# Editing a minibinder against a TNase-like protein

The target is a TNase-like domain-containing protein from Candidatus Roizmanbacteria.

Target sequence: MGYLVFRLYGVNAPEVKESYFEEAKAFTQNLVLGKEISFEQETNYKVDKFGRELGYVFIDGVNLNIELVKNGLAKVVLYEKRAKIKYQDELLSAEKEAKQKRLGVWK

Starting binder sequence: QSSSSTFTLRVDEFPTDEKESKKIAKEFIKKNPKKHKKALKEAKKNGDKELLKEFRRVENLNDDIYIAFKLISSKDPEAAASLKELLKRQQ

Backbone model:
Amino acid sequence: MGYLVFRLYGVNAPEVKESYFEEAKAFTQNLVLGKEISFEQETNYKVDKFGRELGYVFIDGVNLNIELVKNGLAKVVLYEKRAKIKYQDELLSAEKEAKQKRLGVWK
Amino acid sequence: QSSSSTFTLRVDEFPTDEKESKKIAKEFIKKNPKKHKKALKEAKKNGDKELLKEFRRVENLNDDIYIAFKLISSKDPEAAASLKELLKRQQ
């Protein structure tokens, strides 16, 4: 049995010791398990130095990276000297909304 | 190598606990030992706390999605081709 390892680009979920780790994991599992997904690679950076595939996961047109942020289960991560990532505006908007609603990691 | 930017996959299994996640992380690190050794050496040499943090994330697979299945997991030719391409890249 083999596994594929992906990095959800532009976001950081809570670490195993942090609040909301299990919630973020369960949220992801509920959306993807038993489902067909579309993985879209980031245009300018497809594989990182660890060998992880970098990009965005869609389920029935719903972007998992954005939904995690929108629900306060991940924070947006951007690198100052890198090109704008594909869904940057959507990610930042989702994070602003999650902060305003004091969701998850923003409580 | 394929230049496709979008892959269709089916998620048949998802790690349910920390022990399983760490097992998968160890297997993944074993596939790319030189890359991990080089990155770790650089992080220690430069005192790079952010890169050391990223090592911990890889070891725990905090930010990753897992797709666990046997190689013959989809009858859709496009999904099967996507799977083969991605598995080849992670070897």
């Amino acid at each position: 049995m083999g596994y594929l390892v992906f990095r959800l680009y532009g976001v950081n979920a809570p670490e195993v010791k942090e609040s909301y780790f299990e919630e973020a994991k369960a949220f992801t599992q509920n959306l993807v398990l038993g489902k067909e997904i579309s993985f879209e690679q980031e245009t300018n950076y497809k594989v990182d130095k660890f060998g992880r595939e970098l990009g965005y996961v869609f389920i029935d047109g719903v972007n998992l990276n954005i939904e995690l942020v929108k629900n306060g289960l991940a924070k947006v991560v951007l690198y100052e000297k890198r090109a704008k990532i594909k869904y940057q505006d959507e990610l930042l908007s989702a994070e602003k909304e999650a902060k305003q609603k004091r969701l998850g990691v923003w409580k | 190598q394929s230049s496709s930017s979008t892959f269709t996959l089916r998620v048949d299994e998802f790690p349910t606990d920390e022990k399983e996640s760490k097992k998968i992380a160890k297997e993944f690190i074993k596939k790319n030992p030189k890359k991990h050794k080089k990155a770790l050496k650089e992080a220690k040499k430069n005192g790079d706390k952010e890169l050391l943090k990223e090592f911990r994330r890889v070891e725990n697979l905090n930010d990753d999605i897992y797709i666990a299945f046997k190689l013959i997991s989809s009858k859709d030719p496009e999904a099967a081709a996507s799977l083969k391409e991605l598995l080849k890249r992670q070897q």

All structures and effects on binding described here are computed predictions, not measurements.

## Design 1: D64S

Problem: How does the binder edit D64S, in the second strand, affect the predicted favourability of binding?

Solution: It is essentially unaffected. The aspartate's salt bridge to target R52 disappears, while serine hydrogen-bonds to the backbone of target P14 and touches A24 and K25. These new contacts may offset the loss. The starting binder remains the best design so far.

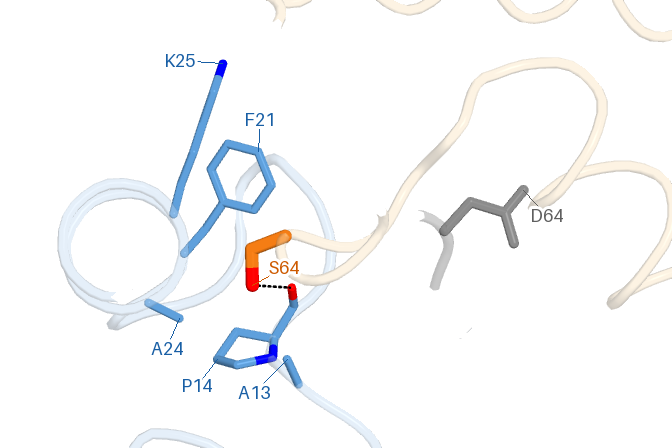
D64S near target P14, A24 and K25, with the old binder overlaid on the new pose, the old side chain gray, the new one orange and target residues blue. Here and below, any dashes link polar atoms that lie close in one sampled model; the text goes by what most predictions agree on, which may be fewer bonds.

## Design 2: L9N

Problem: Which direction does predicted affinity move with L9N, in the binder's first strand?

Solution: Downward. Leucine lies against target L4, F6 and I37, and pairs its backbone with I37. With asparagine, the binder cannot be placed reliably. A polar amide probably suits this hydrophobic patch poorly, and L9 stays.

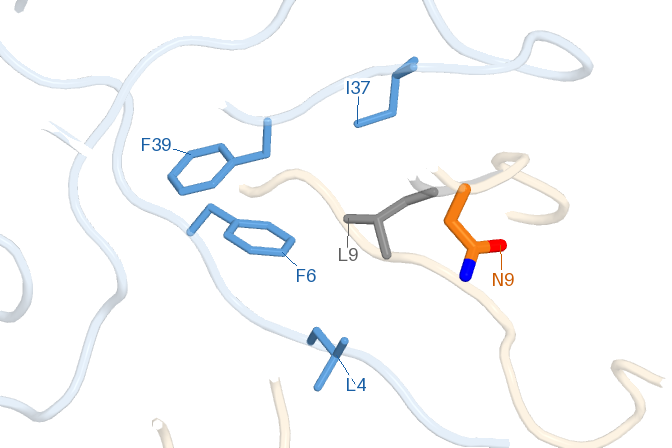
L9N with target L4, F6, I37 and F39.

## Design 3: L9V, P15E, N32D

Problem: In which direction does the combination of L9V, P15E and N32D push predicted binding?

Solution: Downward, and the binding arrangement becomes uncertain. Valine may be too short for the patch that leucine covers. However, acidic residues also replace two binder loop residues: P15, which grazes target K25, and N32, which has no consistent partner. The effects cannot be separated, and none of the edits is kept.

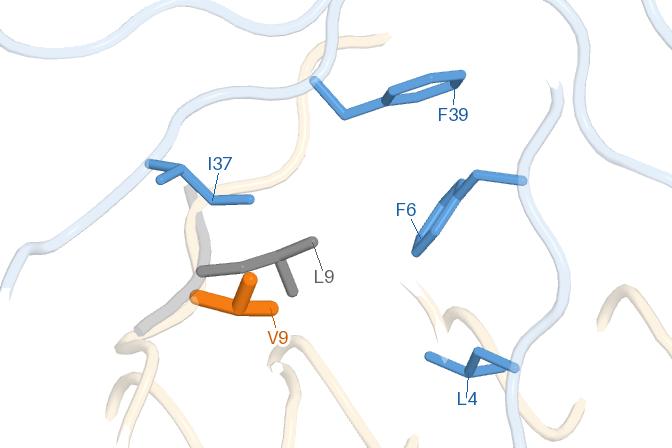
L9V with target L4, F6, I37 and F39.

## Design 4: V11Y

Problem: How is the computed favourability of binding affected by V11Y, in the binder's first strand?

Solution: It goes down. Valine nestles against target V32 and I37 while its backbone hydrogen-bonds to G34 and K35. Tyrosine yields no dependable model of the complex, perhaps because its ring is too bulky to let the backbones meet. V11 stays.

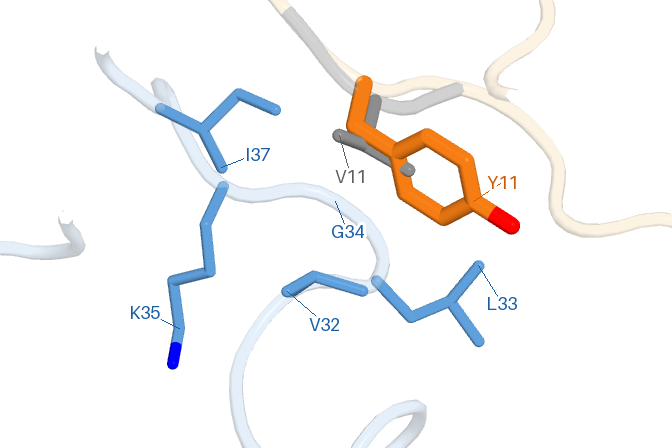
V11Y with target V32, L33, G34, K35 and I37.

## Design 5: F55V

Problem: Which direction does modelled affinity move with F55V, in the binder's third helix?

Solution: Upward. Both side chains touch target F50. With valine, binder A39 also reaches F50 as H36 withdraws, and binder L51 meets target K49. The smaller residue may let the helices settle better around this target loop, even though binder R56 loses its salt bridge to target E15. This becomes the best design so far.

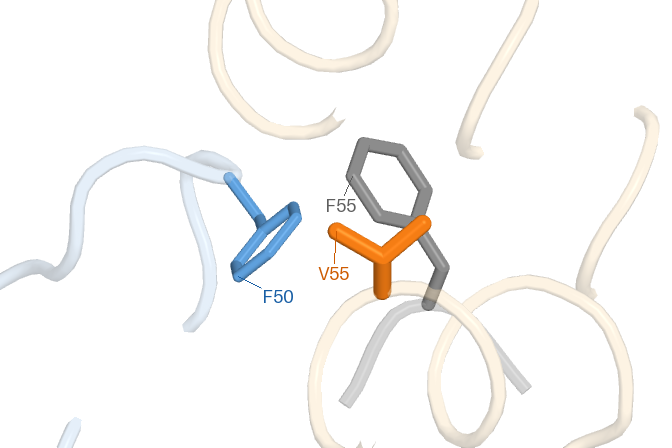
F55V with target F50.

## Design 6: L9F, F14M, N62I

Problem: In which direction do L9F and the loop edits F14M and N62I together push predicted binding?

Solution: Upward. Binder F9 retains leucine's contacts with target L4, F6 and I37, offering them a larger hydrophobic surface. Binder M14 keeps target Q29 and V32, leaves K25 and T28, and adds L33. Binder I62 exchanges asparagine's contact with target E15 for the nonpolar A13 and F21. Better hydrophobic matching is plausible, but no single edit can be credited. All three join F55V in the best design so far.

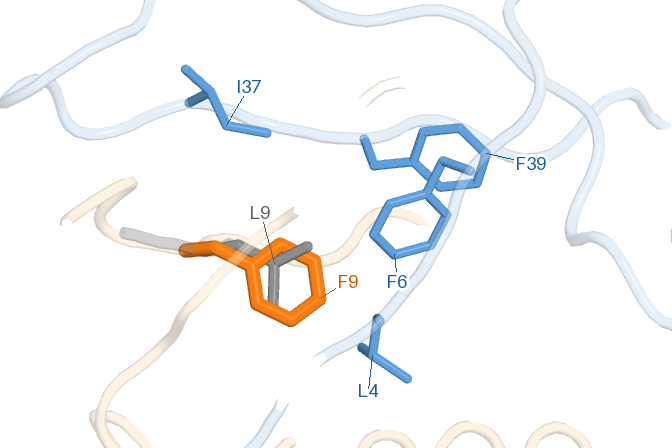
L9F with target L4, F6, I37 and F39.

## Design 7: E54I

Problem: How does E54I, in the binder's third helix, affect the predicted favourability of binding?

Solution: It goes down sharply. Glutamate forms salt bridges with target R7 and R52 and also touches F50. Isoleucine preserves only the F50 contact. The likely cost is leaving these arginines without an acidic partner they share, so E54 stays.

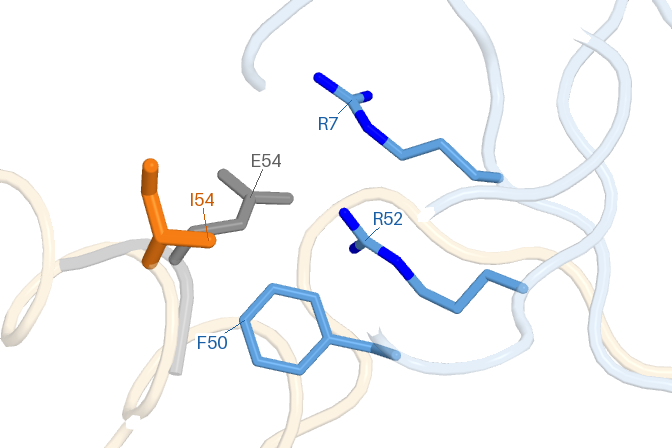
E54I with target R7, F50 and R52.

## Design 8: F9I, M14V, R57N

Problem: Which direction does expected affinity move with F9I, M14V and R57N together?

Solution: Downward. Binder I9 keeps target F6 and the backbone pairing with I37, but loses side-chain contact with L4 and I37. Binder V14 no longer reaches target V32. In the third helix, asparagine only brushes the target, giving up arginine's salt bridge to E15 and hydrogen bond to the A13 backbone. Any of these shorter side chains could contribute, and all are discarded.

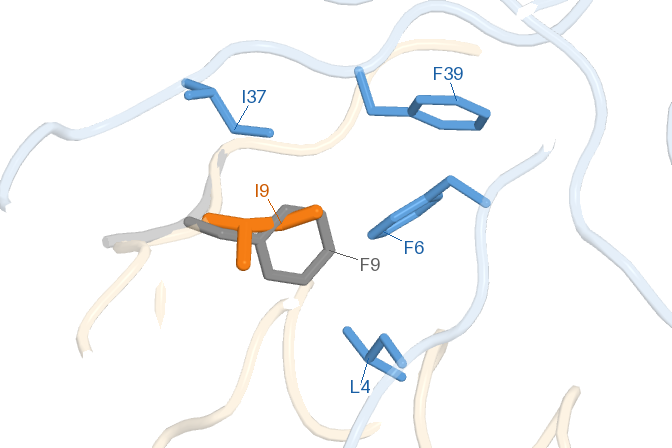
F9I with target L4, F6, I37 and F39.

## Design 9: H36L

Problem: In which direction does H36L, in the binder's second helix, push modelled binding?

Solution: Downward. Leucine makes fuller contact with target F50 than histidine does, which looks chemically attractive. Elsewhere, though, binder F9 trades target F6 for F39, and binder R57 loses target N12 and A13. The local gain may come at the expense of the wider fit. H36 stays.

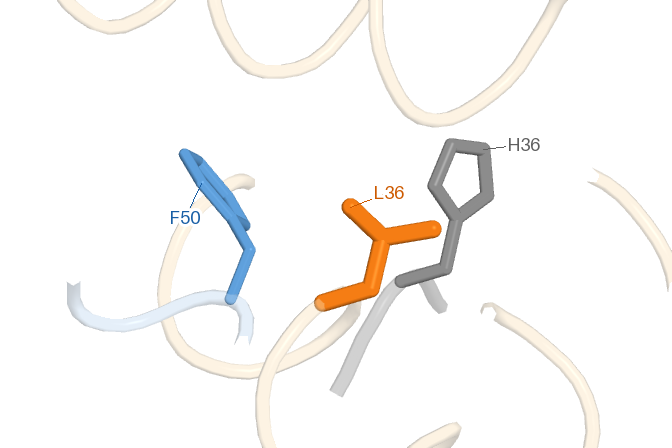
H36L with target F50.

## Design 10: R57S

Problem: How is the computed favourability of binding affected by R57S, in the binder's third helix?

Solution: It goes down. Although it lies near the like-charged target R7, arginine touches N12, hydrogen-bonds to the A13 backbone and forms a salt bridge with E15. Serine makes no lasting contact. Together with design 8, this suggests that the position needs reach and positive charge. R57 stays.

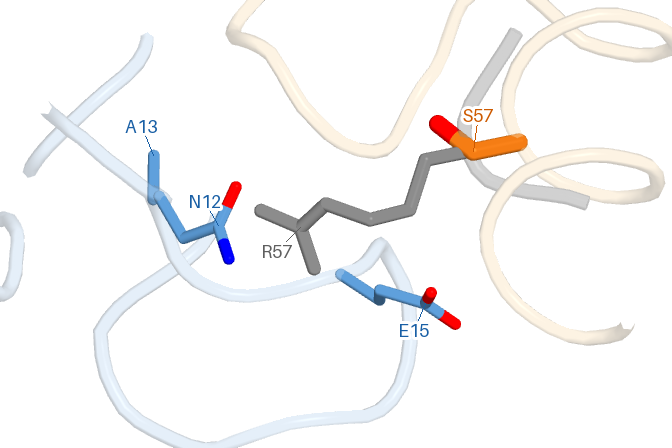
R57S with target N12, A13 and E15.

## Design 11: D63S

Problem: Which direction does predicted affinity move with D63S, in the loop before the binder's second strand?

Solution: Downward. Aspartate forms a salt bridge with target R7, touches N12 and hydrogen-bonds to the backbones of L8 and A13. Serine sustains none of this. New hydrogen bonds elsewhere, to target Y3, K25 and K46, apparently fail to compensate, and D63 stays.

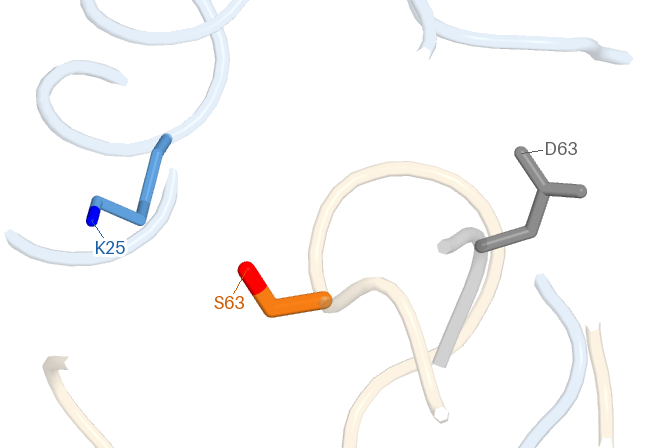
D63S with target K25, the old binder overlaid on the new pose.

## Design 12: A68P

Problem: In which direction does A68P, at the end of the binder's second strand, push predicted binding?

Solution: Strongly upward. Alanine and proline both touch target Y3. With proline, binder E27 also meets Y3 and binder Y66 meets target V5, while a few hydrophobic contacts elsewhere lapse. These changes do not readily explain so large a gain. Proline may stiffen the backbone in a shape suited to the target's N-terminal strand. The edit is added to the best design so far.

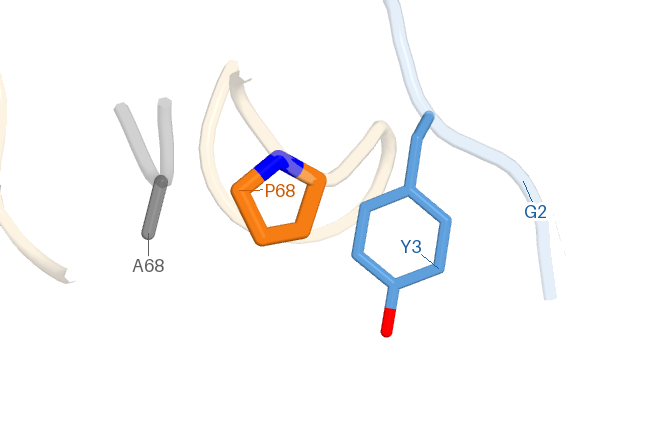
A68P with target G2 and Y3, the old binder overlaid on the new pose.

## Design 13: D63E

Problem: How does the binder loop edit D63E affect the modelled favourability of binding?

Solution: It goes down. Glutamate keeps the salt bridge to target R7 and hydrogen-bonds to the backbones of N12 and A13, but the backbone pairing with L8 is lost. Serine loses that pairing too, suggesting that aspartate's geometry matters as well as its charge. D63 stays.

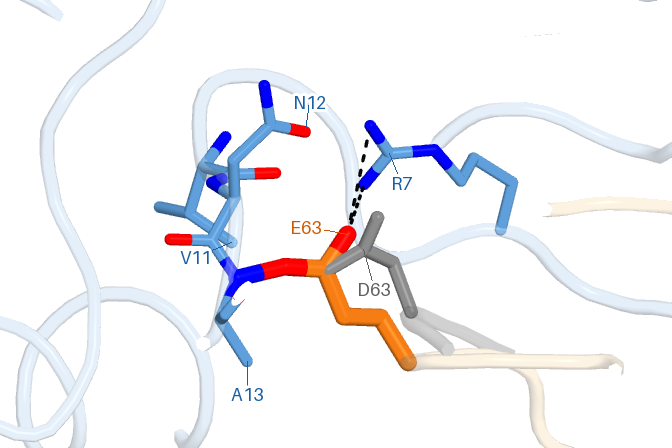
D63E with target R7, V11, N12 and A13.

## Design 14: E27M

Problem: Which direction does computed affinity move with E27M, in the binder's first helix?

Solution: Downward. Glutamate and methionine both rest against target Y3, and little changes elsewhere. The contacts do not account for the decline, so E27 stays without a clear structural reason.

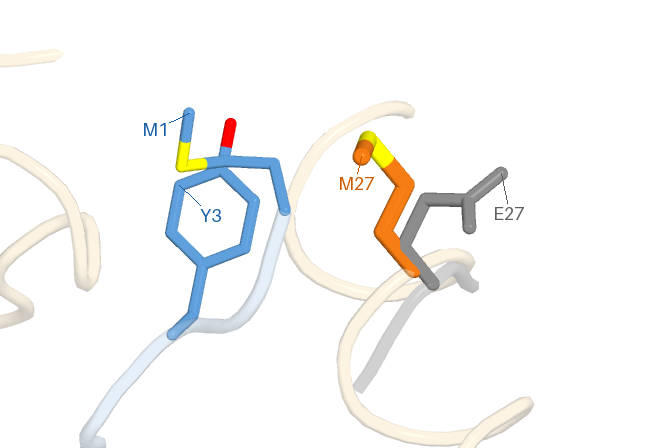
E27M with target M1 and Y3.

## Design 15: E18D, Y66K, I67V

Problem: In which direction do E18D, in the first helix, and Y66K and I67V, in the second strand, push expected binding?

Solution: Steeply downward. Binder K66 only skims target Y3 and L4, whereas tyrosine lies against Y3 and V5. Binder V67 keeps its backbone pairing with target L4 and its contact with F6, but loses side-chain contact with L4. Binder D18 leaves target V16 for F21 and a salt bridge to K25, close to the like-charged E22. Thinner hydrophobic cover of the target strand is a plausible cause, though no edit is isolated. None is kept.

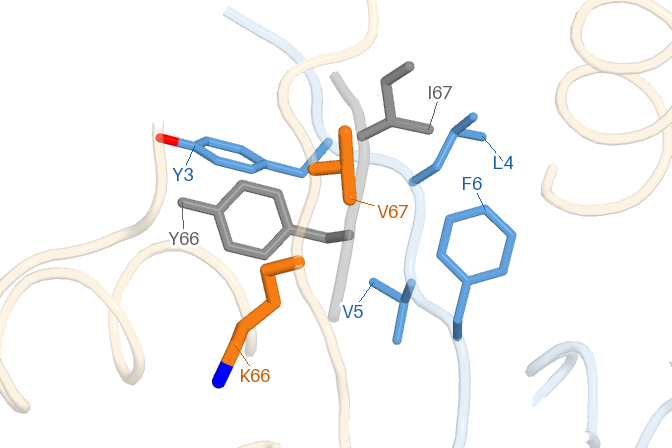
I67V and Y66K with target Y3, L4, V5 and F6.

## Design 16: D64H

Problem: How is the predicted favourability of binding affected by D64H, in the binder's second strand?

Solution: It falls a long way. Histidine still touches target V5 and R7, but replaces the salt bridge to R52 with a hydrogen bond. Neutral serine is tolerated in the starting binder, so lost charge may not be the whole explanation. The bulkier ring may fit poorly beside the arginines, or the edited binder may depend more on this salt bridge. D64 stays.

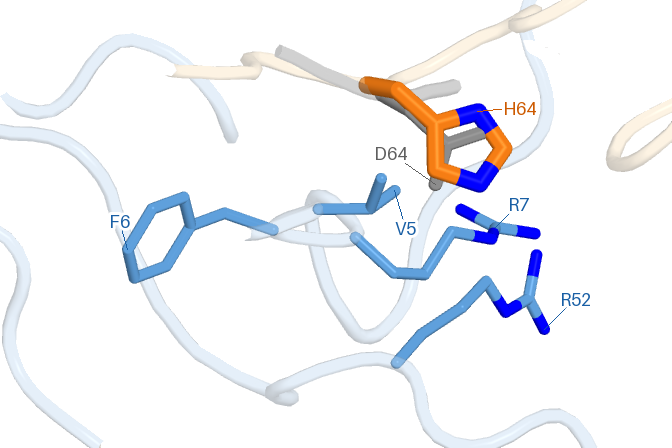
D64H with target V5, F6, R7 and R52.

## The resulting binder

Design 12 is the best overall, carrying L9F, F14M, F55V, N62I and A68P. Its interface is modelled with confidence, and it is predicted to bind far better than the starting binder.

Final binder sequence: QSSSSTFTFRVDEMPTDEKESKKIAKEFIKKNPKKHKKALKEAKKNGDKELLKEVRRVENLIDDIYIPFKLISSKDPEAAASLKELLKRQQ

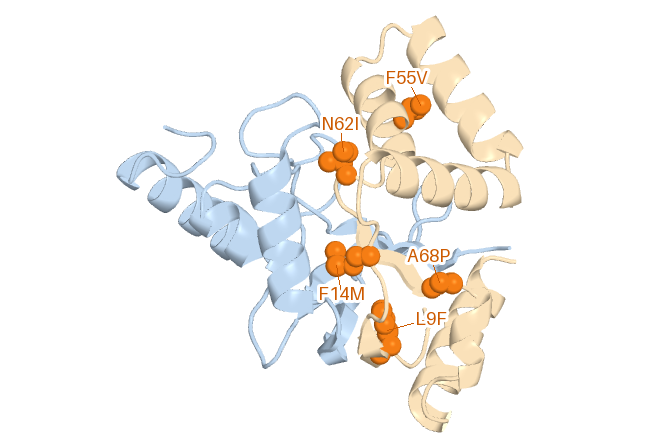
The final complex, with the target pale blue, the binder pale orange and side chains that differ from the start as orange spheres.

## What this target wants from a binder

The predictions favor two binder strands that pair with the target's backbone and cover its hydrophobic side chains. Along target G34 to Q41, the first strand suits leucine or phenylalanine at 9 and a compact valine at 11. Along target G2 to F6, the preferred design has Y66, I67 and P68, with proline giving a large predicted gain on its own.

Around target R7 and R52, the predictions favor acidic binder residues: glutamate at 54, aspartate specifically at 63, and aspartate over histidine at 64. Binder R57 supplies the length and charge to reach target E15. Beside target F50, valine is preferred to phenylalanine at binder position 55. Binder M14 and I62 add nonpolar contacts, though their benefit is seen only together with F9.

The predictions argue against asparagine at binder position 9, a large ring at 11, short neutral residues at 57 and, more tentatively, trimming the hydrophobic side chains of either strand. Extra hydrophobicity is not enough in itself: E27M, H36L and E54I each keep or improve a contact with a target aromatic ring, yet all lower predicted binding.